Fitting a nanobody to a thermonuclease family protein

How can one small binder satisfy a surface that is both charged and greasy? On this thermonuclease family protein from Pseudomonadota, the site mixes acidic and basic side chains with tryptophans and a proline-rich tail. Covering nonpolar groups is generally favorable, but covering charges costs energy unless they find new partners.

The target sequence: MVCASPLAFADFSGKVIGITDGDTITVLREKTPVKIRLADIDAPESAQPFGNRAKQTLSDLAFGKVVRVDARGKDKYRRTLATIYIDDKNVNAEMVRLGMAWVYRKHAPKKPGLYRIESEAKLARRGLWADSKPVPP

The starting nanobody: DVQLQESGGGLVQAGGSLRLSCAASGSIDDFFAMGWWRQAPGKEREFVARIFIGGGTKLADSVKGRFTISIDSAENTLALQMNRLKPEDTAVYYCFAFGRRQYWGQGTQVTVSS

Every structure and binding effect described here is computed, and none has been measured. Residues are numbered sequentially along each chain, without an antibody numbering scheme.

1. What happens on changing phenylalanine 32 to asparagine in CDR1? Predicted binding is far weaker. The original ring rests against the target's Trp102, Leu128 and Trp129, and without it the nanobody cannot be placed reliably. A small polar amide is probably a poor match for this hydrophobic cluster.

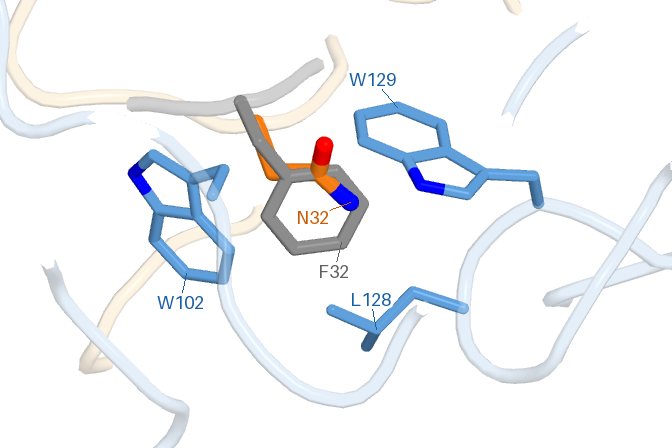
Phenylalanine 32 to asparagine, with the old side chain in gray, the new one in orange, and target residues Trp102, Leu128 and Trp129 in blue. Dashes in these pictures mark polar contacts in a single prediction; the text goes by what most predictions agree on, which may be fewer bonds.

2. What about phenylalanine 31 to leucine in CDR1, with lysine 58 to valine in CDR2? This candidate underperforms the starting design in silico. Either residue at 31 only grazes target Trp102, while position 58 goes from no lasting contact to brushing target Asp131. Elsewhere, the binder's Arg100 loses its salt bridge to target Glu45, so the cost may be indirect.

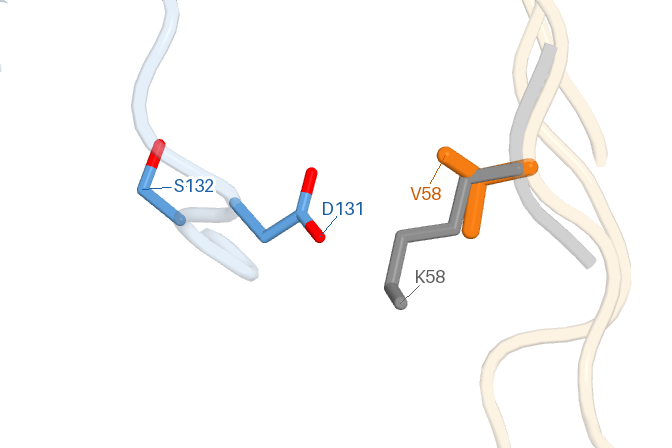
Lysine 58 to valine, with target Asp131 and Ser132.

3. How does CDR2 respond to phenylalanine 52 to aspartate plus isoleucine 53 to tryptophan? The pair is predicted to be strongly deleterious. In the starting design, Phe52 leans on target Trp129 and the backbone of Ile53 hydrogen-bonds to target Lys122; the candidate has no dependable binding geometry. Either a charge beside the tryptophan or added bulk could be responsible.

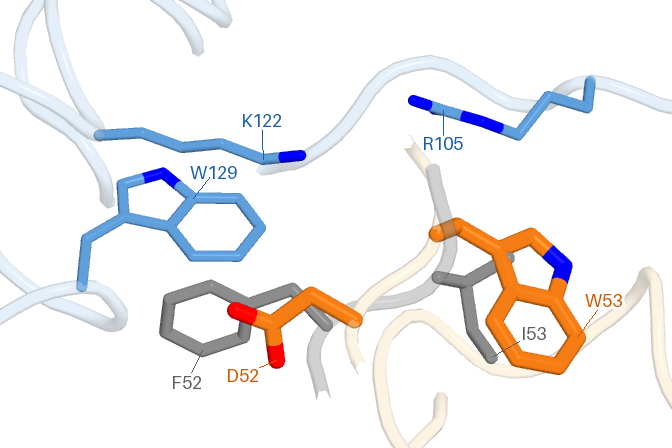
Phenylalanine 52 to aspartate and isoleucine 53 to tryptophan, with target Arg105, Lys122 and Trp129.

4. What if phenylalanine 52 to aspartate comes with arginine 101 to threonine in CDR3? Predicted binding is much weaker, and the modelled placement is uncertain. The binder gives up both the ring against target Trp129 and an arginine that pairs with target Glu45. Both candidates carrying Asp52 fare badly, which casts suspicion on it without isolating it.

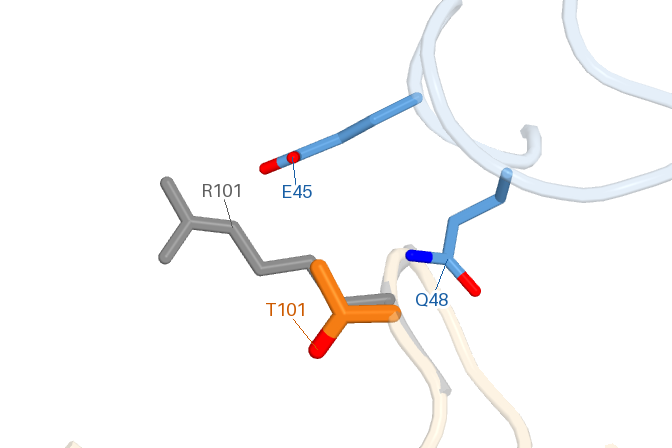
Arginine 101 to threonine, with target Glu45 and Gln48.

5. What does a charge reversal in CDR2, lysine 58 to glutamate, do? It outperforms the starting design in silico, giving a new best design so far. Where the lysine has no stable partner, the glutamate forms a salt bridge with target Lys133. Charge complementarity is the likely benefit, though other contacts shift too: the binder's Arg50 gains a hydrogen bond to the backbone of target Ser132.

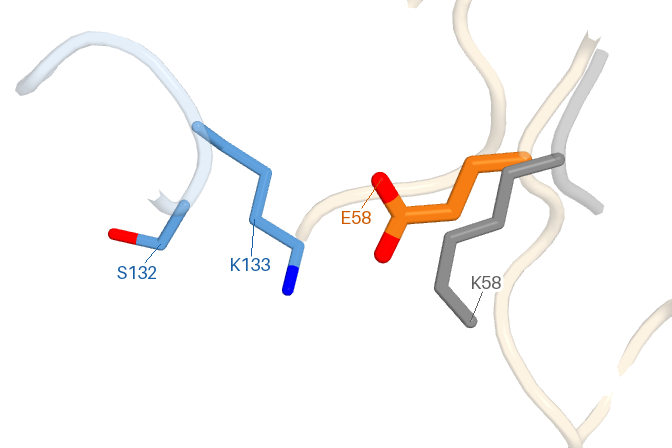
Lysine 58 to glutamate, with target Ser132 and Lys133.

6. With Glu58 in place, how do phenylalanine 32 to tyrosine and arginine 101 to serine fare? Together they are predicted to be deleterious. Tyrosine keeps the phenylalanine's hydrophobic partners, but serine scarcely reaches target Glu45 and Gln48. The arginine's salt bridge disappears, as does the one from binder Glu58 to target Lys133, so lost charge pairing is a plausible cause.

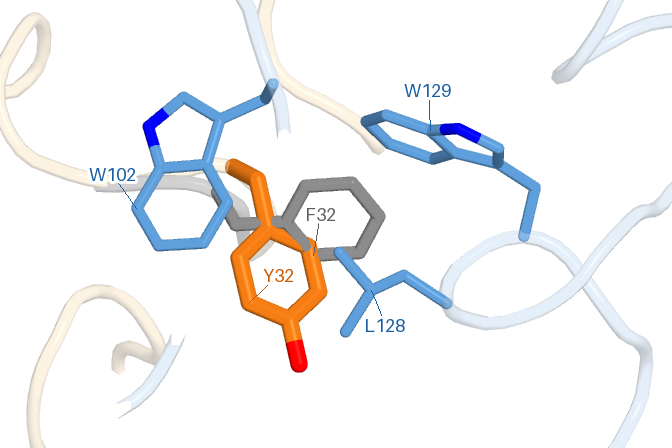
Phenylalanine 32 to tyrosine, with target Trp102, Leu128 and Trp129.

7. What follows from glycine 54 to arginine in CDR2 and phenylalanine 96 to proline in CDR3? The candidate underperforms by a wide margin in silico. The arginine reaches further than glycine, pairing with target Glu118 and lying against target Tyr115. Proline, however, abandons the ring's contact with target Pro134. That loss, or backbone strain from proline, may outweigh the new contacts.

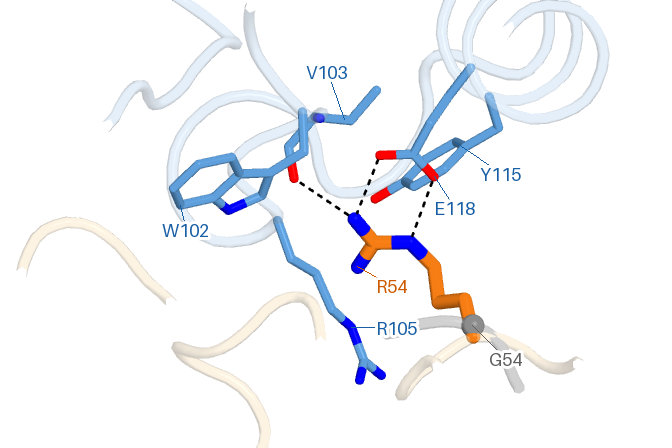
Glycine 54 to arginine, with target Val103, Arg105, Tyr115 and Glu118.

8. And glycine 54 to valine with glutamate 58 to aspartate, both in CDR2? Predicted binding is stronger, and both substitutions carry forward. Valine nestles against target Arg105 and Trp129, where glycine offers almost nothing, while the shorter acid switches its salt bridge from target Lys133 to Arg125. The gain could come from added nonpolar contact, the new pairing, or both.

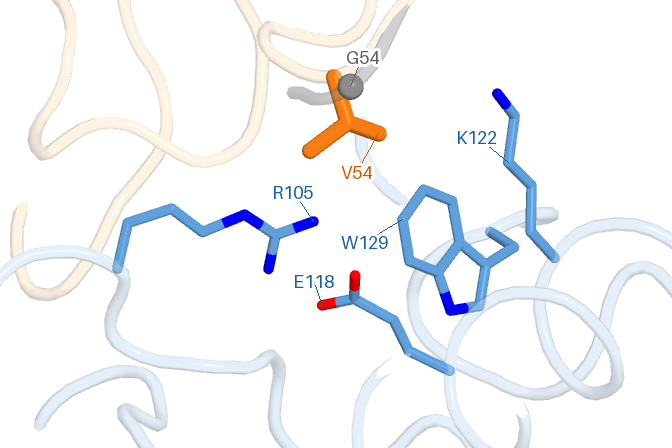
Glycine 54 to valine, with target Arg105, Glu118, Lys122 and Trp129.

9. What comes of aspartate 58 to glutamate alongside phenylalanine 96 to threonine? The combination is predicted to be highly deleterious. No trustworthy complex emerges once these partners of target Arg125 and Pro134 are replaced. Since Glu58 serves well in candidate 5, losing the aromatic ring at 96 is the likelier problem.

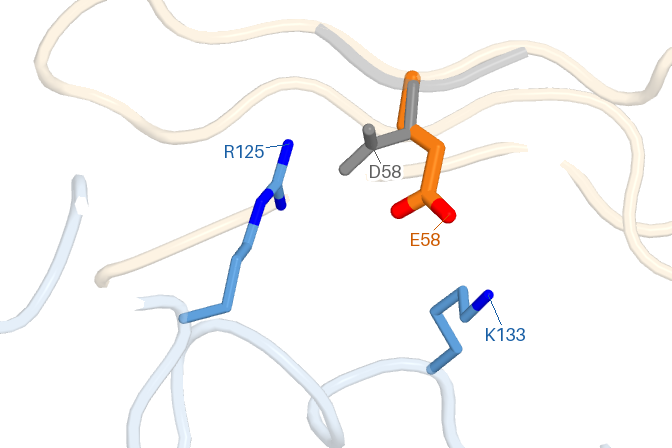
Aspartate 58 to glutamate, overlaid on the earlier design's pose, with target Arg125 and Lys133.

10. How does CDR3 take phenylalanine 98 to histidine and arginine 101 to glycine? Predicted binding weakens sharply. The phenylalanine fits among target Pro44, Leu128, Ser132 and Pro134, whereas the more polar histidine merely skims Leu128. Glycine also forfeits the salt bridge to target Glu45, and either loss could matter.

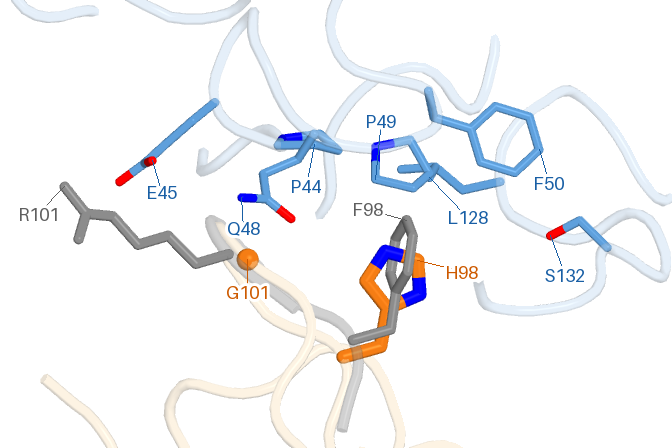
Phenylalanine 98 to histidine and arginine 101 to glycine, with target Pro44, Glu45, Gln48, Leu128 and Ser132.

11. What about aspartate 30 to tyrosine and alanine 33 to serine in CDR1? This pair is predicted to be beneficial and joins the best design so far. Tyrosine lies against target Tyr104 and Lys106, which the aspartate hardly reaches. Serine has no persistent contact, while alanine brushes target Ser132. The ring's broad surface seems the likelier contributor, although the substitutions are not tested apart.

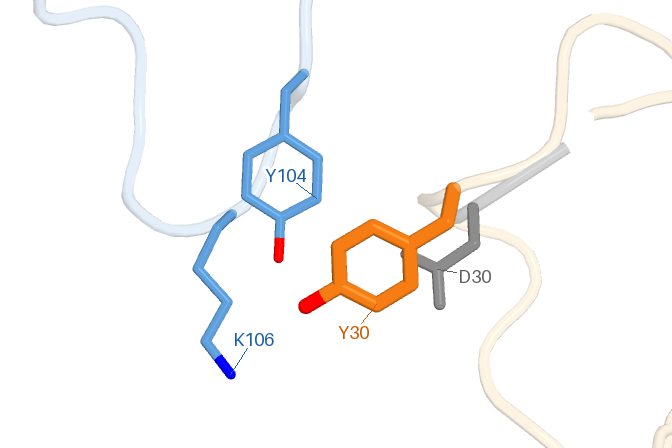
Aspartate 30 to tyrosine, with target Tyr104 and Lys106.

12. What is the effect of glycine 99 to aspartate in CDR3? In silico, it greatly underperforms the best design so far. Both residues make only glancing contact with target Trp102, so local contacts explain little. Further away, binder Tyr30 loses target Tyr104 and binder Trp37 loses target Pro134, hinting that glycine's size or flexibility helps seat the nanobody.

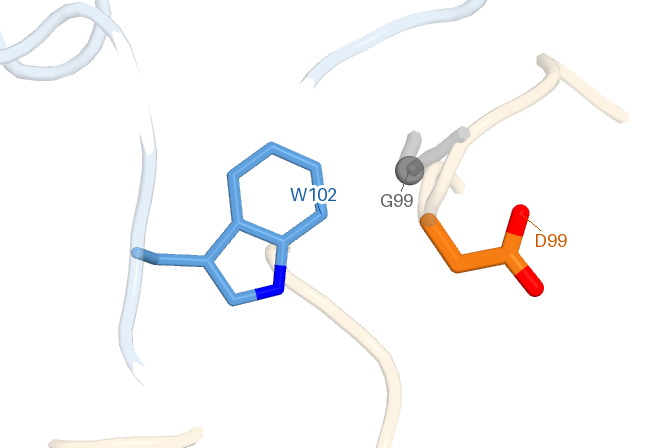
Glycine 99 to aspartate, with target Trp102.

13. Where do arginine 50 to lysine and glycine 55 to leucine in CDR2 lead? Predicted binding is far weaker, with no convincing docked arrangement. The binder's Arg50 hydrogen-bonds to the target backbone at Trp129 and Ser132, and the backbone of its Gly55 bonds to target Lys122. Lysine may be unable to reproduce that network, or leucine may distort the turn.

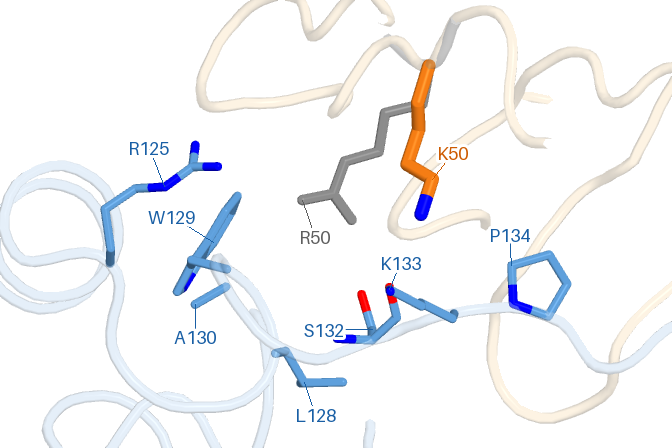
Arginine 50 to lysine, overlaid on the earlier design's pose, with target Arg125, Trp129 and Ser132.

14. What happens with phenylalanine 98 to leucine and glutamine 102 to asparagine in CDR3? These are predicted to be severely deleterious together. Leucine retains only a faint touch on target Leu128 from the ring's broad footprint. Asparagine bonds to target Gln48 but loses glutamine's contacts with target Pro49, Pro134 and Val135. Similar chemistry apparently cannot make up for shape and reach.

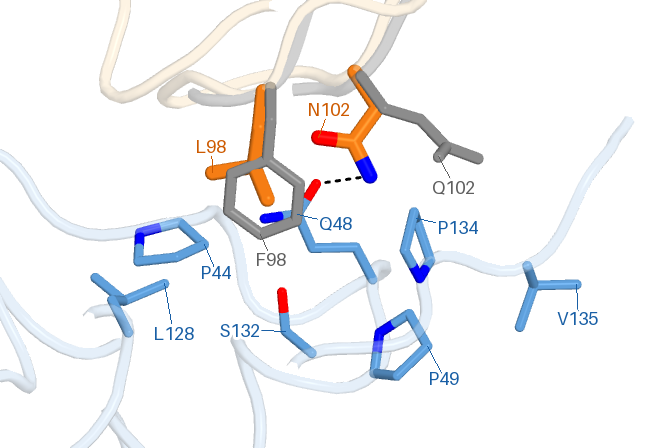
Phenylalanine 98 to leucine and glutamine 102 to asparagine, with target Gln48, Pro49, Leu128, Pro134 and Val135.

15. How do valine 54 to glutamine and aspartate 58 to tyrosine compare? The candidate underperforms heavily in silico. Glutamine keeps contact with target Trp129 and adds a hydrogen bond to target Arg105, but tyrosine finds no regular partner. Losing the salt bridge to target Arg125, along with some of binder Arg50's hydrogen bonds, may explain the drop.

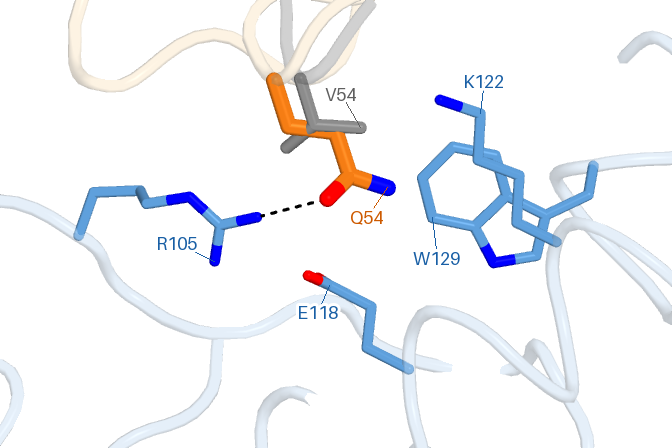
Valine 54 to glutamine, with target Arg105, Glu118, Lys122 and Trp129.

16. What does glutamine 102 to tyrosine do in CDR3? Predicted binding is weaker. The ring still meets target Pro49 and Pro134, but the hydrogen bond to the target backbone moves from Val135 to Pro134. The binder's Trp104 also loses its bond to target Val135, suggesting that the bulkier residue disturbs the fit along the tail.

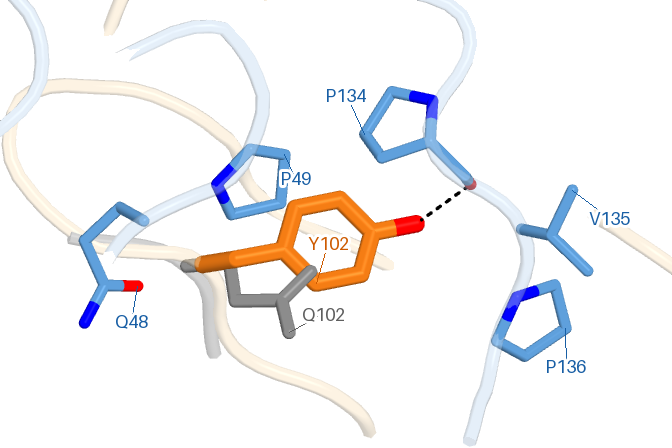
Glutamine 102 to tyrosine, with target Gln48, Pro49, Pro134 and Val135.

The best design overall is candidate 11, whose predicted binding is far stronger than the starting nanobody's. It carries aspartate 30 to tyrosine, alanine 33 to serine, glycine 54 to valine and lysine 58 to aspartate.

Its sequence: DVQLQESGGGLVQAGGSLRLSCAASGSIDYFFSMGWWRQAPGKEREFVARIFIVGGTDLADSVKGRFTISIDSAENTLALQMNRLKPEDTAVYYCFAFGRRQYWGQGTQVTVSS

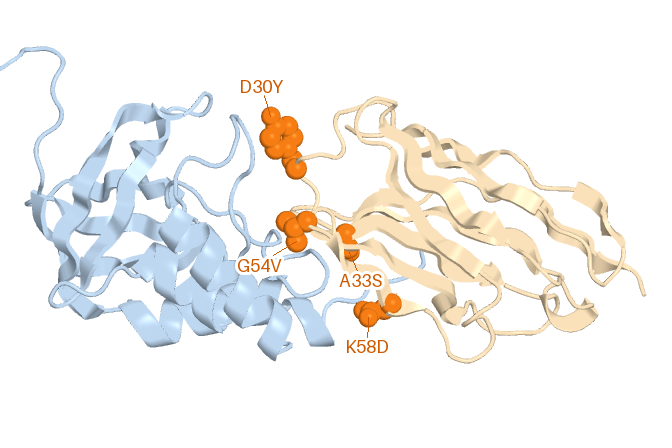
The final complex, with the target in pale blue, the binder in pale orange, and side chains that differ from the start as orange spheres.

For this target, the predictions favor aromatic coverage of the nonpolar surfaces. The binder's Phe32 and Phe52, joined by Val54, cover the patch around target Trp129. Its Phe96 and Phe98, with framework Trp37 and Trp104, meet the proline-rich tail, and its Tyr30 extends the interface to target Tyr104 and Lys106.

They also favor well-placed polar groups: an acid at binder position 58 near target Arg125 or Lys133, and the binder's Arg50 and Gln102 for bonding to the target backbone. The binder's Arg101 pairs with target Glu45, while its Arg100, never varied, pairs with target Asp21, Asp23 and Asp42.

Although many substitutions are tested only in pairs, the predictions argue against trading interface rings for smaller or polar residues, shortening the long polar side chains at binder positions 50, 101 and 102, or placing aspartate at 99 or tyrosine at 102.